Designing an antibody against Entamoeba actophorin

An arginine on a helix of Entamoeba actophorin lies at the heart of the site where this antibody Fv is modelled. All structures and binding changes here are computed predictions rather than measurements.

Target: MAGIQLADEVTSVYNDFKLSHKYRYIVFKMNDGMTEVVVEKTAEKNATYDDFLKDLPEKSARYAVYDLEYDTPEGLRQKIIFYLWTPEGCKIREKMLYSATKATIKQALVGLSAEIQATDAGELNLDEVIAKVKTISK

Starting antibody: VH: QVQLVQSGAEVKKPGASVKVSCKASGYTSTVYFMHWVRQAPGQGLEWMGYILFYNGDTKYNEKFKGKATMTSDTSASTAYMELSSLRSDDTAVYYCARNLFIDPSYEHYWGQGTTVTVSS VL: DIVMTQSPSTLSASVGDRVTITCKASQSISDELAWYQQKPGKAPKLLISDATTLQSGVPSRFSGSGSGTEFTLTISSLQPDDFATYFCQQYESLPDTFGQGTKLEIK

Structure prediction before any mutation:
């Protein structure tokens, strides 16, 4: 074993998310042995951003992707946002492993528009996320 | 069984550098933090930093930035720490250790220590 | 940096005595504290993790207590093998820090 791997389901579930628009968001985690990133949860299109925030544990790290929709003068936009969630209650080893593995998972998830790194709920504020994404979109 | 075996004692003059090695043996994942800890004579322990073995990511205690450089060689199952511009107060025993962040899913190991003596 | 302060610095005791060693953190570290035993010329040996969890192979006369900022290592009945230096360590945040040590000596 050379390092942390992605479970086969990660790519297939993400492709359903991106290409088939099957889910509102996906939450990923490392398995108990810290050898693989796995899919923890998928949420249907009717899920809300508040539902997403409730799925981010107070004491554990996660990765996530969220299908973000927002309005612009030129119409409705839809962007895939990647999240690195490393809350303060999380053990330091876990924080460091998730941070170090971020590039590996991002490379496998083609089509990400932006990245949010957060340690508390304030950093996940929807209006601030939208503002960041609008800056990229022009 | 995992063991951490460090390189032998070193005697150096001020201004020189030294490279200490720490070889892991036994069956182990490459997904672990190798820590370096020093102990000056008659003193306590000081955490110097870690390296994440499989990808080489490092974190240094600010006290040792510029003094210590940590590297890893996954094919040789060996971590290294180089100390530069040695001074007499760098005289210490230097340990490598695994699982210093104490995760019950992982075994806890220390190397036997490497004595570095810096004298004029 | 979180400062870990041990007391006492030196403790003299006899075989059979009950001893306690205290470690204070400059801020809350929850239960993320370990106790180590170190004998001359040897690497530290982990005794207790997460303030209270006794490590495999460590005699039951060793126990740990505390949370937040104040922690205690207790040896209920000293044995000859227990004369050593003891360190606490916090691993709640970087940089990891250790207490200055408590030398336990035969009286």
């Amino acid at each position: 074993m050379a390092g942390i791997q992605l479970a086969d389901e990660v790519t297939s579930v993400y492709n359903d998310f991106k290409l088939s628009h099957k889910y509102r968001y996906i939450v990923f985690k490392m398995n108990d042995g810290m050898t693989e990133v796995v899919v923890e949860k998928t949420a249907e299109k009717n899920a809300t951003y508040d539902d997403f925030l409730k799925d981010l544990p107070e004491k554990s790290a996660r990765y996530a992707v969220y299908d973000l929709e927002y309005d612009t003068p030129e119409g409705l936009r839809q962007k895939i946002i990647f999240y690195l969630w490393t809350p303060e209650g999380c053990k330091i080893r876990e924080k460091m492993l998730y941070s170090a593995t971020k590039a590996t998972i991002k490379q496998a998830l083609v089509g990400l528009s932006a990245e949010i790194q957060a340690t508390d709920a304030g950093e996940l504020n929807l209006d601030e996320v939208i503002a960041k994404v609008k800056t990229i979109s022009k | 069984q995992v063991q951490l075996v460090q390189s032998g004692a070193e005697v150096k003059k001020p201004g020189a550098s030294v490279k200490v090695s720490c070889k892991a043996s036994g069956y182990t994942s490459t997904v672990y933090f190798m820590h370096w800890v020093r102990q000056a004579p008659g003193q306590g322990l000081e955490w110097m930093g870690y390296i994440l073995f499989y990808n080489g990511d490092t974190k240094y205690n600010e006290k040792f930035k510029g003094k210590a450089t940590m590297t890893s060689d996954t094919s040789a199952s060996t971590a290294y720490m180089e100390l530069s511009s040695l001074r007499s107060d760098d005289t210490a025993v230097y340990y490598c250790a695994r699982n210093l962040f104490i995760d019950p899913s992982y075994e806890h190991y220390w190397g036997q220590g490497t004595t570095v003596t810096v004298s004029s | 940096d979180i400062v870990m302060t041990q007391s006492p610095s030196t403790l003299s005791a006899s075989v059979g005595d009950r001893v306690t060693i205290t470690c204070k953190a400059s801020q809350s570290i929850s239960d993320e504290l370990a106790w180590y035993q170190q004998k001359p010329g040897k690497a530290p040996k982990l005794l207790i993790s997460d303030a209270t969890t006794l490590q495999s192979g460590v005699p039951s006369r060793f126990s740990g207590s505390g949370s937040g900022t104040e922690f205690t290592l207790t040896i209920s009945s000293l044995q000859p093998d227990d004369f050593a230096t003891y360190f606490c360590q916090q691993y709640e945040s970087l940089p990891d820090t250790f207490g200055q040590g408590t030398k336990l000596e035969i009286k």

Numbering runs sequentially along each chain. Antibody residues are marked heavy-chain or light-chain, and other numbered residues are the target's. At the start, Arg93 forms a salt bridge with heavy-chain Asp103 and lies against heavy-chain Phe33, Phe101 and Tyr106. Each step alters the parent, the best design so far.

1. Q: Heavy-chain Tyr50 rests on Met96, and light-chain Leu94 on Ile92. Is heavy-chain Y50R with light-chain L94N harmful or helpful to the complex?
A: Very harmful, by prediction, so the parent stays. No reliable pose emerges. Both changes put polar groups against hydrophobic side chains, a plausible cost, though their effects cannot be separated.

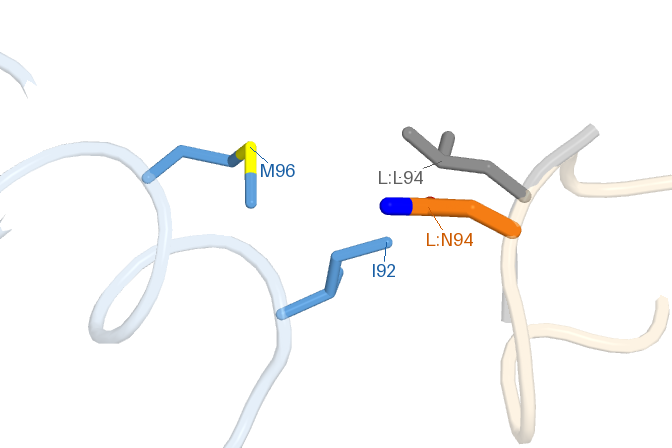
Light-chain L94N is overlaid on the parent's pose near Ile92 and Met96, with the old side chain gray, the new one orange and target residues blue. These views use one predicted model apiece and draw its polar contacts as dashes; only those that persist from model to model count as bonds in the text.

2. Q: Heavy-chain Val31 touches Gly3, Ile4 and Leu97, and its backbone hydrogen-bonds to Arg93. Heavy-chain Phe101 covers Ile92 and Arg93. Would heavy-chain V31I and F101L leave binding unaffected?
A: No, predicted binding drops sharply, and both are discarded. The antibody cannot be placed with confidence. Both side chains remain hydrophobic, which suggests that shape matters at one position or both.

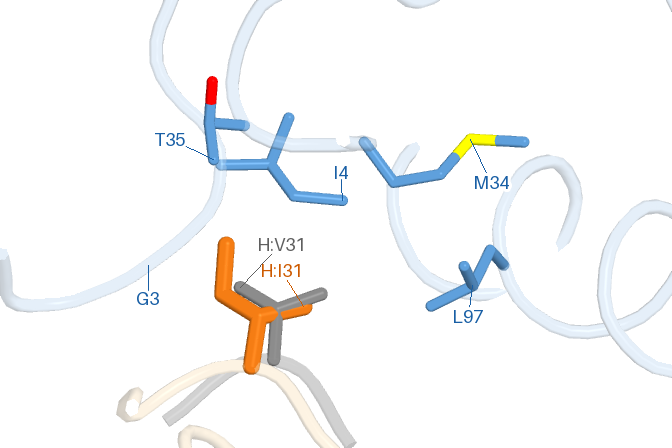
Heavy-chain V31I is overlaid on the parent's pose beside Gly3, Ile4 and Leu97.

3. Q: Light-chain Glu92 only grazes Ile92. What is the verdict on light-chain E92K: tighter, looser or the same?
A: Tighter in the model, and this becomes the parent. The lysine makes only faint contact with Glu88 and Ile92. Replacing a negative charge with a positive one near Glu88 probably turns repulsion into attraction.

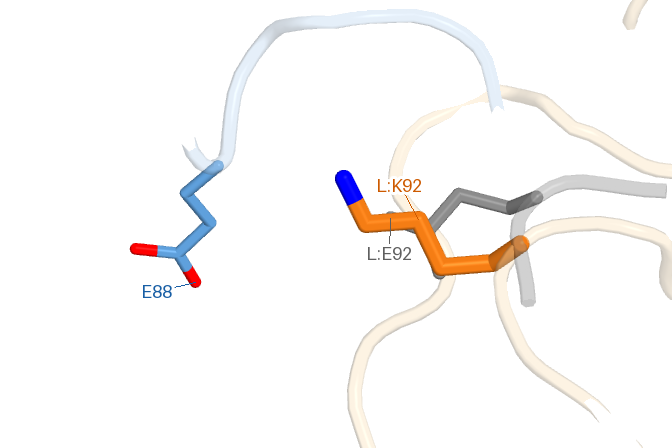
Light-chain E92K is shown with Glu88.

4. Q: Heavy-chain Tyr54 lies against Gly3 and Ile4. Suppose heavy-chain Y54W were present. Would the antibody be a poorer binder?
A: Yes, it is predicted to be far poorer, and the parent stands. There is no trustworthy pose to inspect, but the larger double ring may fit badly against the target's N-terminal loop.

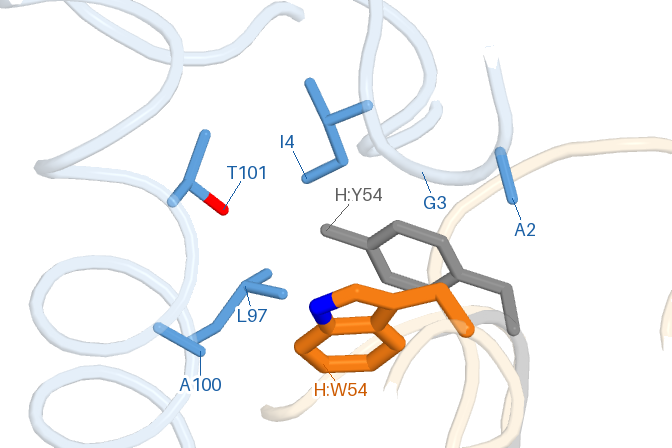
Heavy-chain Y54W is shown among Gly3, Ile4, Leu97 and Thr101.

5. Q: Heavy-chain Phe101 sits on Ile92 and Arg93. Would the heavy-chain F101Y variant bind better or worse than the parent?
A: Far worse, the prediction says, so it is dropped. Its placement is uncertain. The only addition is a hydroxyl, which may lack room or a hydrogen-bond partner here.

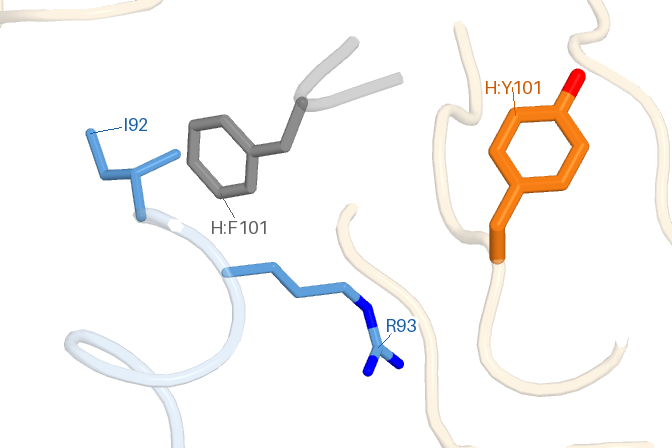
Heavy-chain F101Y is overlaid on the parent's pose beside Ile92 and Arg93.

6. Q: Heavy-chain Tyr32 brushes Arg93, while heavy-chain Tyr54 meets Gly3 and Ile4. Do heavy-chain Y32L and Y54S harm or help the complex?
A: They harm the modelled complex and are not kept. The leucine just reaches Arg93 and Leu97, the serine skims Ala2 and Gly3, and heavy-chain Val31 loses its packing against Gly3. Thinner coverage of the N-terminal loop is a likely cause, though either change could contribute.

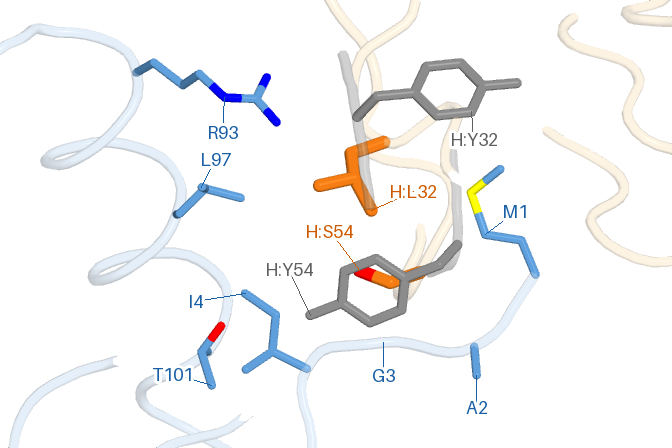
Heavy-chain Y54S and Y32L are shown with Ala2, Gly3, Ile4, Arg93 and Leu97.

7. Q: Heavy-chain Asp103 lies against Arg93, and light-chain Leu94 against Ile92. Is it true that heavy-chain D103Y with light-chain L94F leaves binding unaffected?
A: No, computed binding falls, and the parent remains. The phenylalanine still meets Ile92, but the tyrosine finds no steady partner. The antibody shifts, bringing heavy-chain Ile102 onto Met34 and Arg93 while losing aromatic contacts with Ile92, Arg93 and Met96. Removing the negative charge beside Arg93 may help unsettle the pose.

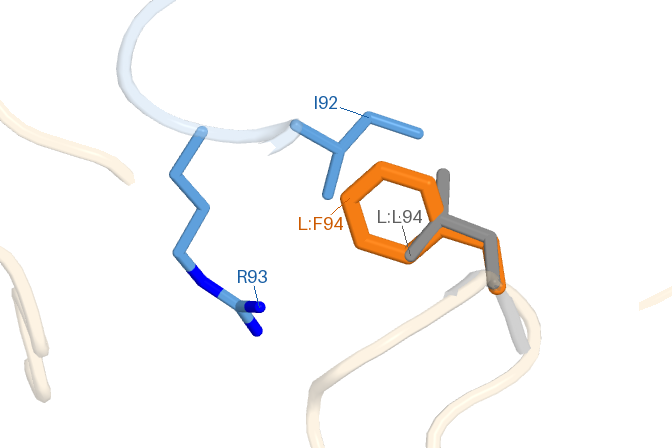
Light-chain L94F is shown near Ile92 and Arg93, with the parent overlaid on the new pose.

8. Q: Light-chain Glu32 forms a salt bridge with Lys91, and light-chain Asp96 has no stable target contact. With light-chain E32D and D96L, is binding tighter, looser or the same?
A: Tighter, as predicted, and both carry forward. The shorter aspartate keeps the salt bridge, the leucine lightly touches Ile92, and heavy-chain Asp57 now meets Ala100. The gain could reflect a better-placed bridge, the removal of a charge near hydrophobic Ile92, or both.

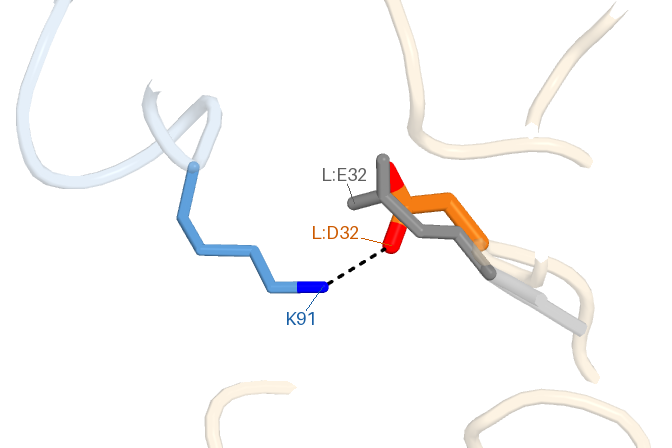
Light-chain E32D is shown with Lys91.

9. Q: Heavy-chain Leu52 rests on Leu97, and light-chain Lys92 now hydrogen-bonds to the backbone of Glu88. Suppose heavy-chain L52D and light-chain K92Y were present. Would binding be poorer?
A: Yes, much poorer in the model, so neither stays. Both interactions vanish, leaving the aspartate grazing Ala100 and the tyrosine grazing Ile92. The pose moves, and heavy-chain Val31 loses its hydrogen bond to Arg93. A charge facing Leu97 and the loss of one facing Glu88 are both plausible penalties.

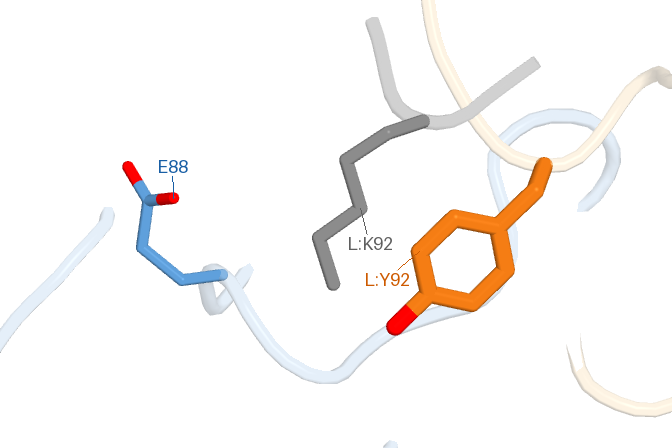
Light-chain K92Y is shown with Glu88.

10. Q: Heavy-chain Phe101 contacts Ile92, Arg93 and Met96, and light-chain Leu94 contacts Ile92 and Met96. Would heavy-chain F101Y with light-chain L94W bind better or worse than the parent?
A: Far worse by prediction, and the pair is set aside. No dependable pose results. Heavy-chain F101Y alone is very costly in step 5, so this says little about the tryptophan.

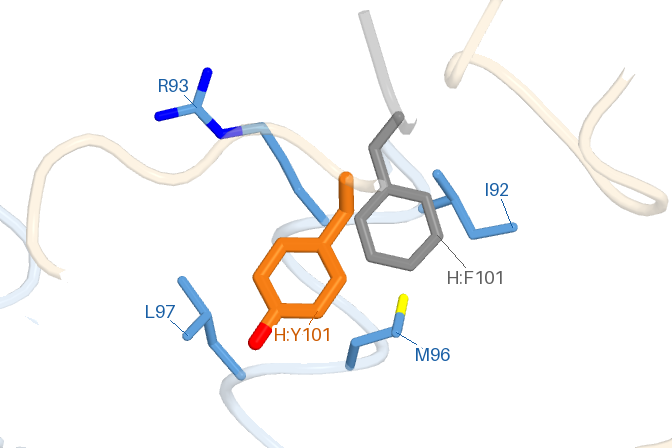
Heavy-chain F101Y is shown with Ile92, Arg93, Met96 and Leu97.

11. Q: Heavy-chain Tyr54 still covers Gly3 and Ile4. Is heavy-chain Y54V harmful or helpful?
A: Harmful to predicted binding, so tyrosine stays. Valine settles against Ala2 and Gly3 but gives up Ile4. Alongside the tryptophan and serine variants, this suggests that tyrosine has the reach for this loop without excess bulk.

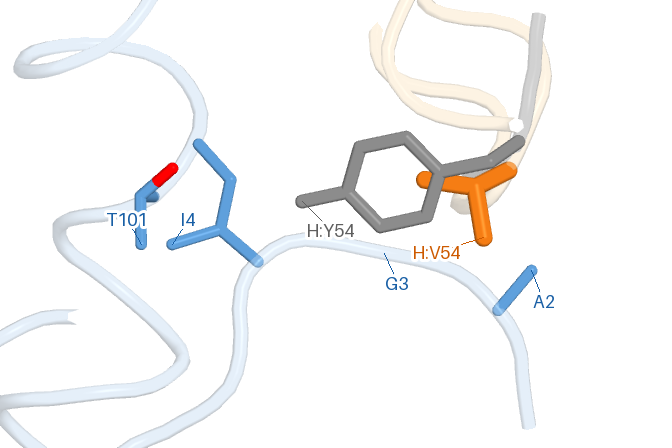
Heavy-chain Y54V is shown with Ala2, Gly3, Ile4 and Thr101.

12. Q: Heavy-chain Val31 touches Gly3 and Ile4 and bonds to Arg93 through its backbone, while heavy-chain Lys59 skims Ser99. Is it true that heavy-chain V31E and K59N leave binding unaffected?
A: No, modelled binding rises, making this the parent. The glutamate only brushes Met1 and Arg93, and the asparagine Met96, which hardly explains the gain. A wider rearrangement may: heavy-chain Tyr27 meets Met1, heavy-chain Tyr32 meets Ile4, and the backbone of heavy-chain Thr30 bonds to Arg93. These gains apparently outweigh lost packing, including heavy-chain Leu52 on Leu97 and heavy-chain Tyr54 on Ile4.

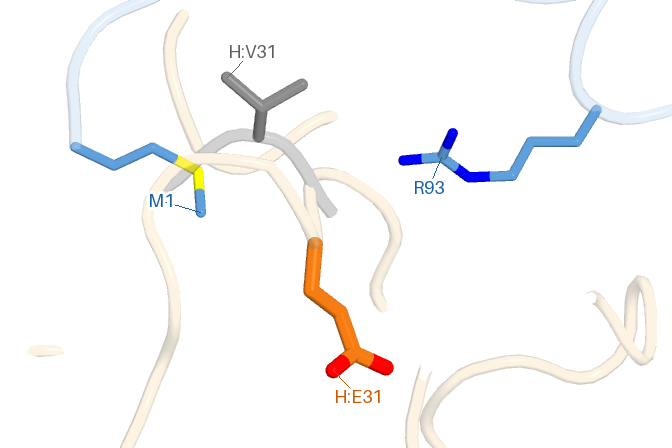
Heavy-chain V31E is shown near Met1 and Arg93, with the parent overlaid on the new pose.

13. Q: Heavy-chain Glu31 grazes Met1 and Arg93, and heavy-chain Phe101 spans Ile92, Arg93 and Met96. What is the verdict on heavy-chain E31V with F101M: tighter, looser or the same?
A: Much looser, as computed, and the parent holds. Valine regains its earlier contacts, while heavy-chain Tyr27 leaves Met1 and heavy-chain Thr30 loses Thr35 and Arg93. Methionine touches the same residues as phenylalanine. The cost may come from undoing the rearrangement, losing the flat ring, or both.

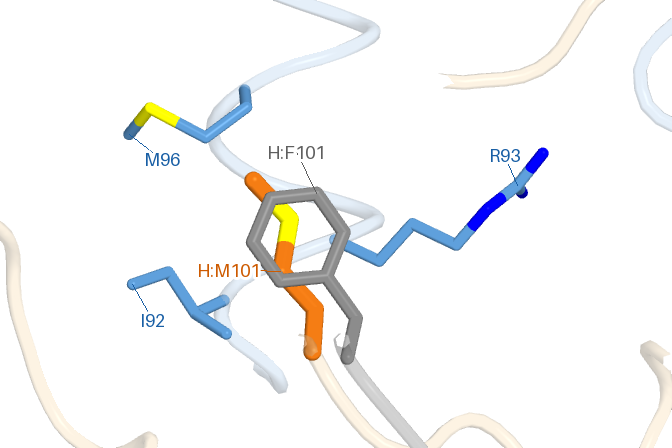
Heavy-chain F101M is shown with Ile92, Arg93 and Met96.

14. Q: Heavy-chain Asp103 and Tyr106 both press on Arg93, and the tyrosine also hydrogen-bonds to it. Suppose heavy-chain D103Y and Y106Q were present. Would the antibody be a poorer binder?
A: Yes, a far poorer one is predicted, and neither change is kept. In a shifted pose, the new tyrosine lies against Arg93 and Leu97 and bonds to their backbones, while the glutamine scarcely reaches Leu97. Light-chain Asp50 gains a salt bridge to Arg93, but heavy-chain Thr30 and Tyr32 lose hydrogen bonds. The new contacts seem a poor substitute for the original enclosure of Arg93.

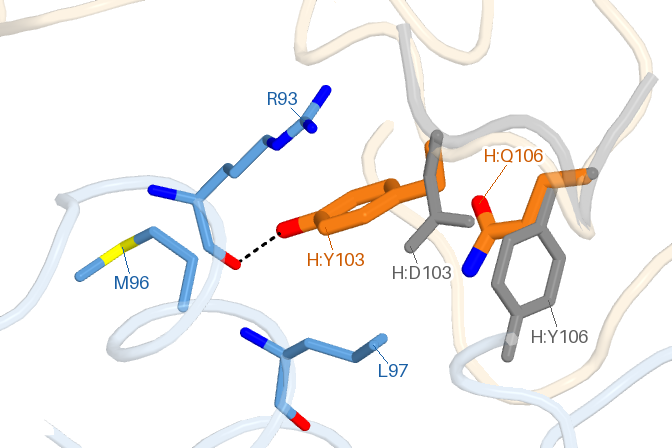
Heavy-chain D103Y and Y106Q are shown near Arg93, Met96 and Leu97, with the parent overlaid on the new pose.

The best design comes from step 12 and carries heavy-chain V31E and K59N with light-chain E32D, E92K and D96L. Its predicted binding is far better than the starting antibody's, and its interface is modelled with confidence.

Final antibody: VH: QVQLVQSGAEVKKPGASVKVSCKASGYTSTEYFMHWVRQAPGQGLEWMGYILFYNGDTNYNEKFKGKATMTSDTSASTAYMELSSLRSDDTAVYYCARNLFIDPSYEHYWGQGTTVTVSS VL: DIVMTQSPSTLSASVGDRVTITCKASQSISDDLAWYQQKPGKAPKLLISDATTLQSGVPSRFSGSGSGTEFTLTISSLQPDDFATYFCQQYKSLPLTFGQGTKLEIK

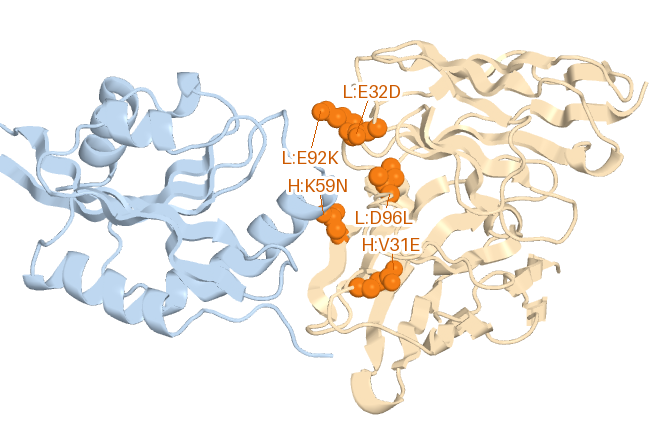
The final complex shows the target in pale blue and the antibody in pale orange, with side chains that differ from the start as orange spheres.

The predictions favor surrounding Arg93 with aromatic rings and an acid: heavy-chain Phe33, Phe101, Tyr106 and Asp103. They favor hydrophobic cover for Ile92, Met96 and Leu97, shared among those phenylalanines, heavy-chain Tyr32 and Tyr50, and light-chain Leu94. Heavy-chain Tyr27, Tyr32 and Tyr54 line the N-terminal loop. Complementary charges complete the interface, with light-chain Asp31 and Asp32 facing Lys91 and light-chain Lys92 facing Glu88.

The clearest changes to avoid, according to the predictions, are tyrosine at heavy-chain position 101 and tryptophan or valine at heavy-chain position 54. Paired changes also argue, less directly, against other replacements for heavy-chain Phe101, against removing the acid beside Arg93, and against trading hydrophobic contacts on the helix for polar ones.